# Mutating a minibinder against a ferredoxin-type protein

The target is a 4Fe-4S ferredoxin-type domain-containing protein from Gammaproteobacteria, and the sequence used here may represent just one domain of it. Its binding site is largely helical, with some loop residues, and mixes hydrophobic side chains with positively charged ones.

Target sequence: MYFEKLNSLYSEKCVYCGMCLEHCPTYAVTKNESESPRGRISLISALNNGDLEVNIRSLTHINNCVLCLSCQKTCPANVNFQNIMETFRNKNFKNLSHKTKISLFINKVHMILKITFHKIKLL

The starting design is a 64-residue minibinder: DEKEIVILQAIFFIIKLILSPEEEKQDLYASIAINMLDTLIDYKKGKISEKEAIKIIEELLKKL

Here is the predicted structure of the unmutated complex.
């Protein structure tokens, strides 16, 4: 309850300005809003409010974030992105089936490889 | 040569990510690798000096 209230307050600070998009490695390689910091905030808000049922696609997008925090560093509204992500993951990732956890891991490794190759090409 | 060393270190952290059973370490290794590559890109583009790039990489490695 207490941590859920704090998490809600952080999510409501987001004004969806898009300053985070250019700093997010998962957004850079996908151009998918759900793989962006503000998109993840929206997914978490919808899942926490019950507007969206927990589902594998939403969990995949949330899990693909590597918590580099480049978005938080540049956020003009000072959204505590780390707290939003860690609070949601601690609540919702513990009771997942073994098969679901493996699927999330494979997708995350794939995403990280895409980011790594993309950045190596820029060198 | 220094560029190649940083790239090899980033690849090494990606390998450690794949072999790591701990979820917390996975994000740490990925974050370090990505930030090392971004630091090299920023240096190549002239956004930061060599001295600044070295300092950033040293700070990233301290997170281990």
């Amino acid at each position: 309850m207490y941590f859920e209230k704090l998490n809600s307050l952080y999510s409501e600070k987001c004004v969806y300005c898009g300053m985070c998009l250019e700093h997010c490695p998962t957004y850079a390689v996908t151009k998918n809003e759900s793989e962006s910091p503000r998109g993840r905030i929206s997914l978490i808000s919808a899942l926490n409010n019950g507007d969206l049922e927990v589902n594998i696609r939403s969990l995949t997008h949330i899990n693909n974030c590597v918590l580099c925090l480049s978005c938080q560093k540049t956020c003009p509204a000072n959204v505590n992105f780390q707290n939003i992500m860690e609070t949601f993951r601690n609540k919702n990732f513990k009771n997942l089936s073994h098969k679901t956890k493996i699927s999330l891991f494979i997708n995350k490794v794939h995403m990280i490889l895409k980011i790594t190759f993309h950045k190596i090409k820029l060198l | 040569d220094e560029k190649e060393i940083v790239i090899l270190q980033a690849i090494f952290f990606i390998i450690k990510l794949i072999l790591s059973p701990e979820e917390e370490k996975q994000d740490l290794y990925a974050s370090i690798a990505i930030n090392m590559l971004d630091t090299l890109i920023d240096y190549k583009k002239g956004k930061i000096s060599e001295k600044e790039a070295i300092k950033i990489i040293e700070e990233l490695l301290k997170k281990l």

The structures and binding effects described here all come from computation, and none has been measured. Each mutant is made from the best design so far, called the baseline, and compared with it.

## 1. What do I18W, S31W and L37F do?

They are predicted to impair binding severely. In the baseline, I18 on helix 1 meets target V109. On helix 2, S31 grazes target V66 and C68, while L37 rests against target T116, K119 and I120. The mutant has no reliable bound pose, perhaps because these spaces cannot accommodate all the added aromatic bulk.

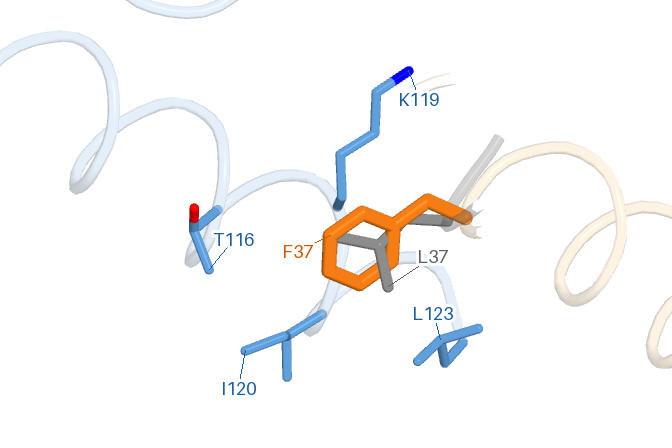
Binder L37F beside target T116, K119, I120 and L123, with the old side chain gray, the new one orange and target residues blue. Dashes in these pictures mark polar contacts in a single prediction; the text goes by what most predictions agree on, which may be fewer bonds.

## 2. How do L17M and D38N fare?

This pair is expected to enhance affinity greatly. On helix 1, L17 contacts target I112, and the longer, flexible methionine reaches V109 as well. On helix 2, N38 stays against target K119, with a hydrogen bond replacing the aspartate's salt bridge. Broader hydrophobic contact may explain the gain, though neither mutation is tested alone. Both enter the baseline.

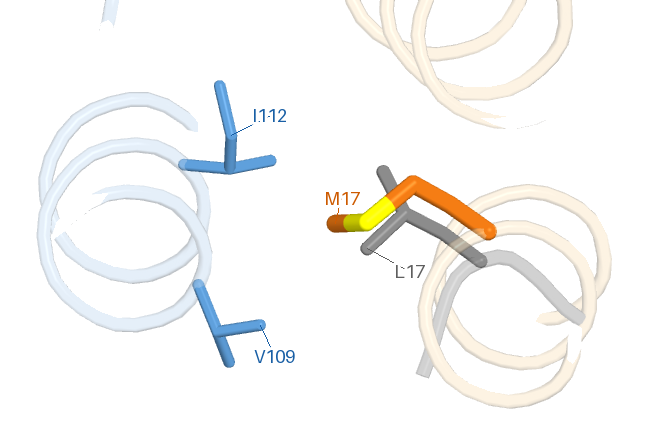
Binder L17M with target V109 and I112.

## 3. What happens with I7P, I34A and L40M?

The calculation strongly disfavors them. Binder I34 sits against target P25, I115 and K119, whereas alanine only brushes K119. Binder position 7 keeps target L123 but loses I120, and M40 hardly reaches L123. Proline may also distort helix 1. New contacts from binder I11 and I14 apparently cannot compensate.

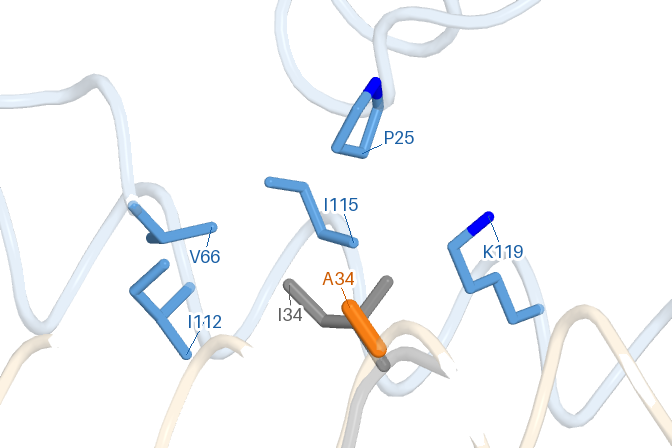
Binder I34A among target P25, V66, I112, I115 and K119.

## 4. What is the effect of D27Y, L40I and I41K?

By the model, this mutant is far less likely to bind. Baseline D27 forms salt bridges with target R89 and K108, while L40 and I41, farther along helix 2, both contact target L123. The mutant cannot be placed with confidence. Removing an acid and adding a lysine near target K119 may suit this positively charged site poorly.

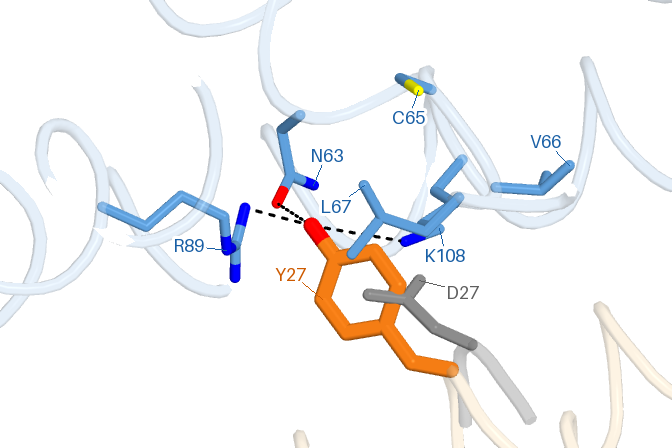
Binder D27Y near target V66, L67, R89 and K108.

## 5. What about M17R, I34T and K44M?

Predicted binding falls sharply. Binder M17 and I34 normally cover hydrophobic target residues, including V109 and I115, and K44 hydrogen-bonds to the backbone of target L122 and L123. No dependable pose emerges, but the chemistry suggests a mismatch: polar groups arrive at oily surfaces, and methionine cannot donate lysine's hydrogen bonds.

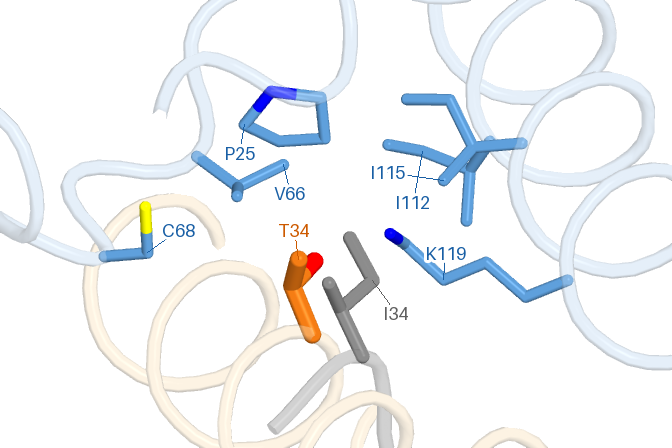
Binder I34T, laid onto the baseline pose, with target P25, I112, I115 and K119.

## 6. How do L37G, L40K and K44R compare?

They are predicted to be highly deleterious, and the bound arrangement becomes uncertain. Glycine removes the binder side chain that lies against target T116, K119 and I120, and may loosen helix 2. L40K puts a charge beside target L123, while K44R reshapes the group that bonds to the target's terminal backbone. Any of these could contribute.

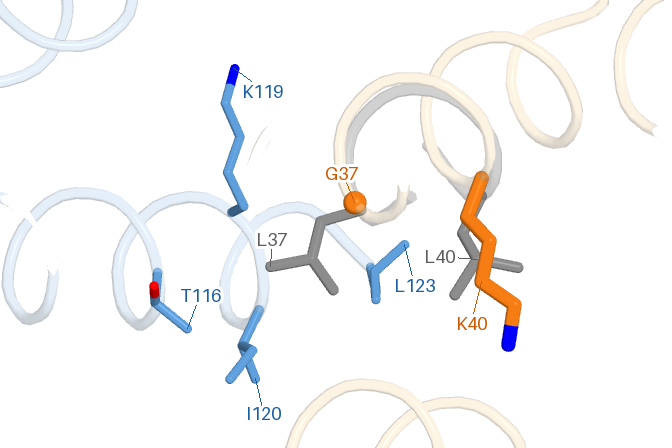
Binder L37G and L40K with target T116, K119, I120 and L123.

## 7. What comes of D27N and K45R?

The pair is predicted to be roughly neutral, so the baseline stays. Binder N27 keeps its contact with target V66 but trades salt bridges to R89 and K108 for a hydrogen bond to K108. Binder E23 now pairs with target R89, possibly offsetting that loss. Binder position 45, previously without a steady partner, only skims target L122.

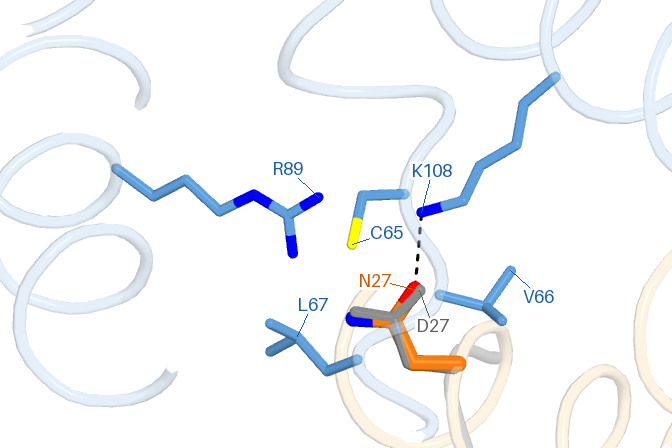
Binder D27N beside target V66, R89 and K108.

## 8. What do I14V and D27F change?

They are expected to reduce affinity. Binder F27 leans on target L67 and R89, giving up the aspartate's salt bridges and V66 contact. On helix 1, V14 meets target I112 more firmly than isoleucine does. Binder E23 again picks up target R89, but A30, L37 and N38 each lose a contact, suggesting that helix 2 sits less snugly.

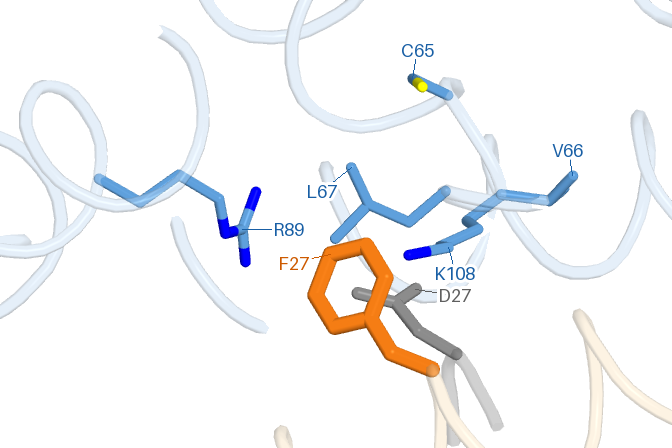
Binder D27F with target V66, L67, R89 and K108.

## 9. Where do N38D, L40M and I41F lead?

Predicted binding is about the same, and the baseline is kept. Binder D38 regains its salt bridge to target K119, and M40 still contacts target L123. F41 retains only L122 among isoleucine's target partners, K119, L122 and L123. Binder K44 lets go of the target's end as binder K3 takes hold, so gains and losses may cancel.

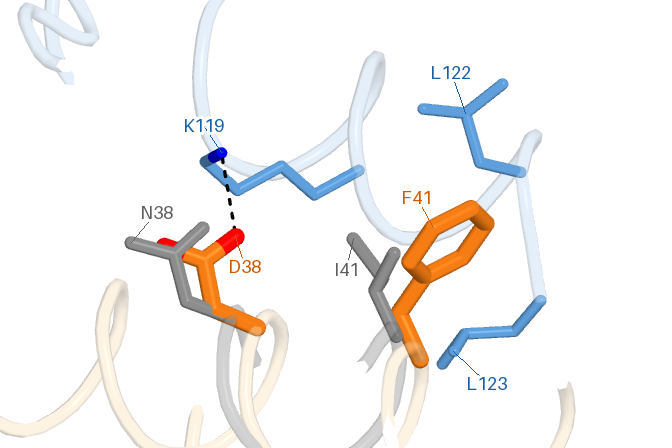
Binder I41F and N38D with target K119, L122 and L123.

## 10. How do D27E, N35D and I41L play out?

These conservative mutations are strongly disfavored by the calculation. Binder E27 preserves the salt bridges to target R89 and K108, and L41 keeps isoleucine's partners. D35 loses faint contacts with target C68 and S70, while binder A30 and I34 slip off target V66 and P25, respectively. Such modest shifts do not readily explain so large a drop.

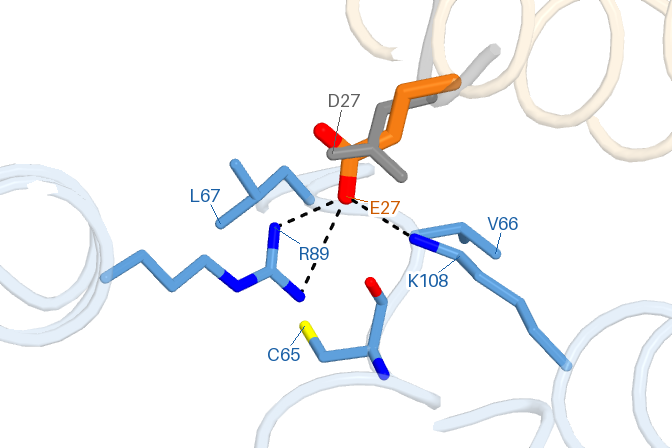
Binder D27E near target V66, L67, R89 and K108.

## 11. What happens with D27N, A30G and I32T?

Together they are predicted to improve binding, and all three join the baseline. Binder N27 again swaps salt bridges for a hydrogen bond to target K108. G30 only grazes alanine's partners, target V66 and I112, and position 32 has no steady contact before or after.

Binder K3, I11 and I14 gain contacts with target L123, I120 and I112, respectively, while binder M17, I34 and L37 each give one up. Glycine may let helix 1 settle differently against the target, but its contribution is not isolated.

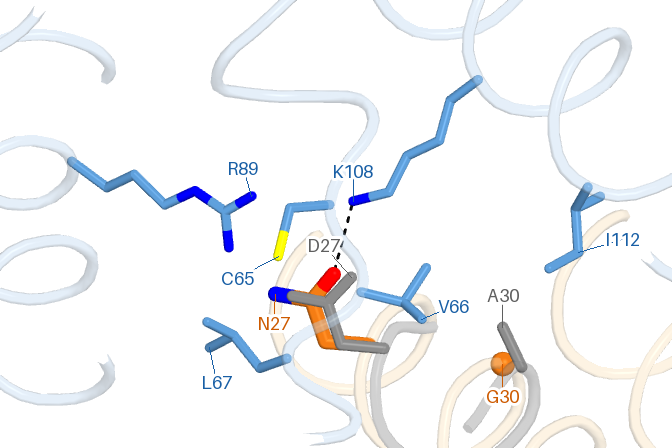
Binder D27N and A30G with target V66, R89, K108 and I112.

## 12. What is the effect of E23D, L40N and K44W?

A large loss of affinity is expected. Binder E23 lies against target R89 and F93 and forms a salt bridge with R89, whereas the shorter aspartate merely brushes F93. N40 and W44 scarcely reach target L123, and lysine's backbone hydrogen bonds disappear. Helix 2 seems to lose its hold at both ends.

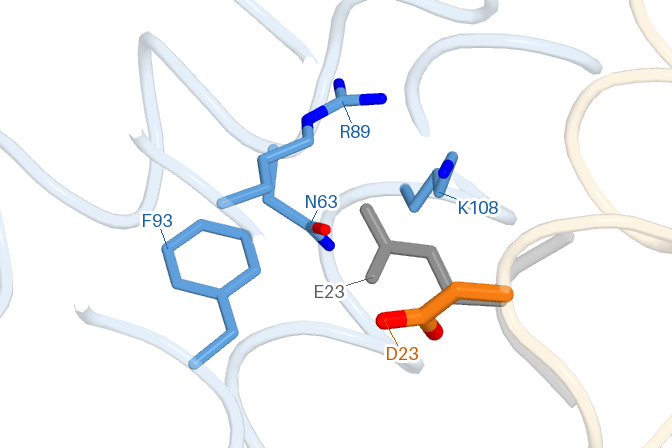
Binder E23D beside target N63, R89, F93 and K108.

## 13. How do M17E and I34F fare?

The model makes this mutant much less likely to bind and finds no convincing pose. Baseline M17 contacts target K108 and I112, and I34 nestles among target P25, C68, I112 and I115. Glutamate may be costly to bury even near a lysine, and phenylalanine may be too large for isoleucine's niche.

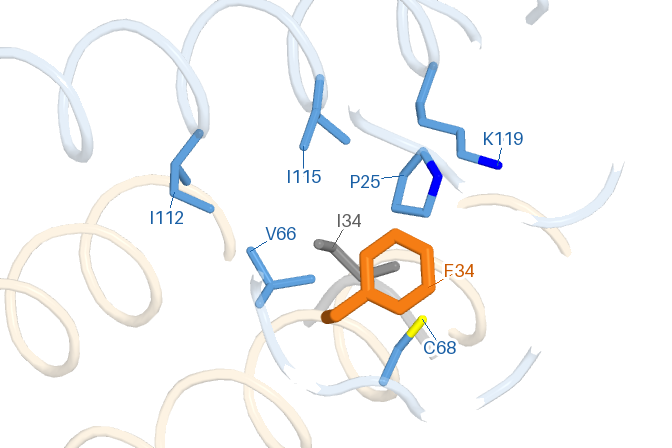
Binder I34F among target P25, C68, I112 and I115.

## 14. What about I14E, L40F and K44R?

They are predicted to impair binding greatly. In the baseline, I14 touches target I112, while L40 and K44 hold target L123. With no trustworthy pose, the cause is uncertain. A charge against I112 is one plausible problem, and bulkier groups around the target's last residue are another.

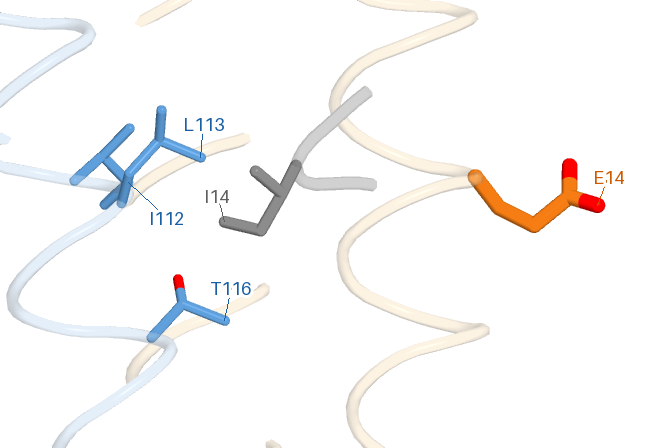
Binder I14E, overlaid on the baseline pose, with target I112, L113 and T116.

## 15. What do N35M and K44L do?

The calculation disfavors this pair. Binder M35 turns a glancing contact with target C68 into a firm one. L44 still touches target L123 but cannot hydrogen-bond to the backbone of L122 and L123. Those polar bonds may be worth more than the added hydrophobic contact.

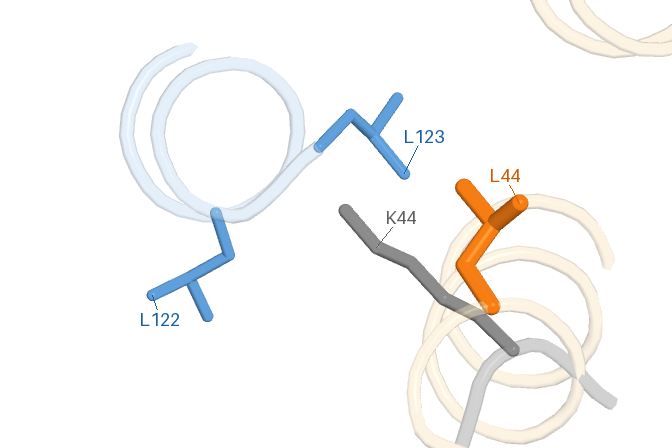
Binder K44L with target L122 and L123.

## 16. What comes of E23W and Q26Y?

The combination is predicted to be very deleterious. Near the start of helix 2, baseline E23 engages target R89 and F93, and Q26 rests on target F105. Aromatic rings might seem natural partners for those phenylalanines, yet the mutant has no well-defined pose. Crowding or loss of the R89 salt bridge could be responsible.

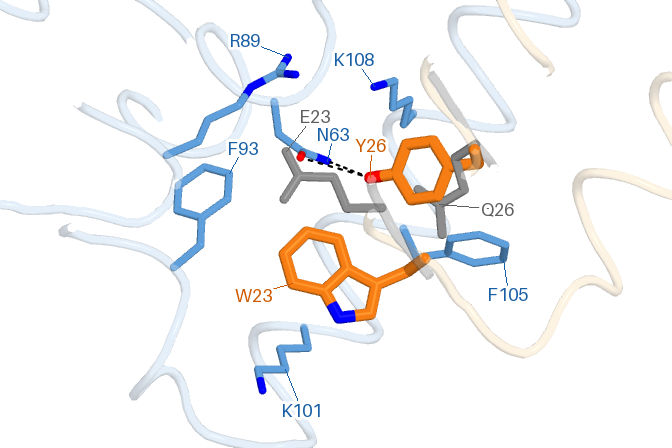
Binder E23W and Q26Y near target R89, F93, F105 and K108.

## 17. How do S31P and L37V compare?

They are expected to reduce affinity substantially. Baseline S31 contacts target V66 and C68, and L37 contacts target T116 and K119. The model cannot settle on a complex. Proline probably disrupts helix 2, and valine has both less reach and a lower helix preference than leucine.

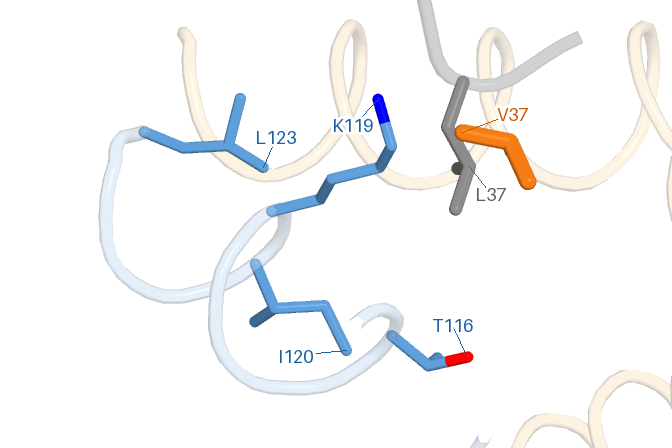
Binder L37V beside target T116, K119, I120 and L123.

## 18. What do N27L and K44F change?

Binding becomes far less likely, by the model, and no reliable pose is found. Baseline N27 hydrogen-bonds to target K108, and K44 to the backbone of target L122 and L123. Neither hydrophobic replacement can make those bonds, which may account for the decline.

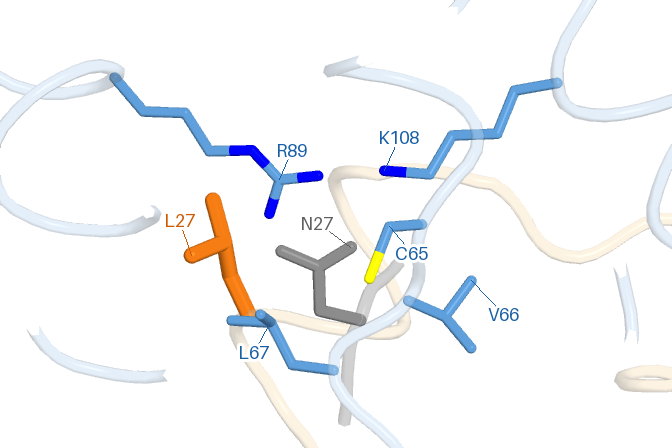
Binder N27L, placed on the baseline pose, with target V66, R89 and K108.

## The final design and what this target wants

The best design is mutant 11, which carries L17M, D27N, A30G, I32T and D38N and is predicted to bind far better than the start.

Final sequence: DEKEIVILQAIFFIIKMILSPEEEKQNLYGSTAINMLNTLIDYKKGKISEKEAIKIIEELLKKL

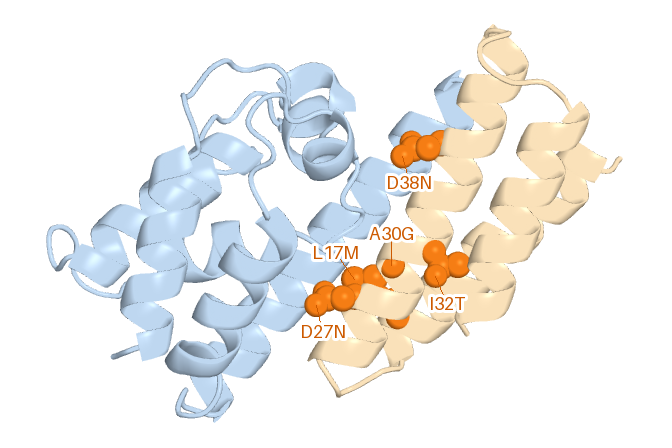
The final complex, with the target pale blue, the binder pale orange and side chains that differ from the start as orange spheres.

The predictions favor a hydrophobic center built from medium-sized side chains. On binder helix 1, I7, I11, I14, M17 and I18 cover target V109, I112, I120 and L123. On helix 2, I34 fits among target P25, C68, I112 and I115, while L37, L40 and I41 follow the target from T116 to L123. Small residues at binder positions 30 and 31 face target V66.

Around that center, the favored design has polar partners: binder E23 for target R89, N27 for K108, N38 for K119, and K44 for the terminal backbone. Aspartate and asparagine both appear workable at binder positions 27 and 38, so the target's lysines need not each have a salt bridge.

The calculations generally disfavor combinations that put proline in a helix, add charge at binder positions 14, 17, 40 or 41, shrink I34 or L37, or replace K44. Mutants with new aromatic rings also fare poorly, apart from the neutral one containing I41F. Because every mutant combines mutations, these are patterns across designs, and the effect of each single substitution remains an inference.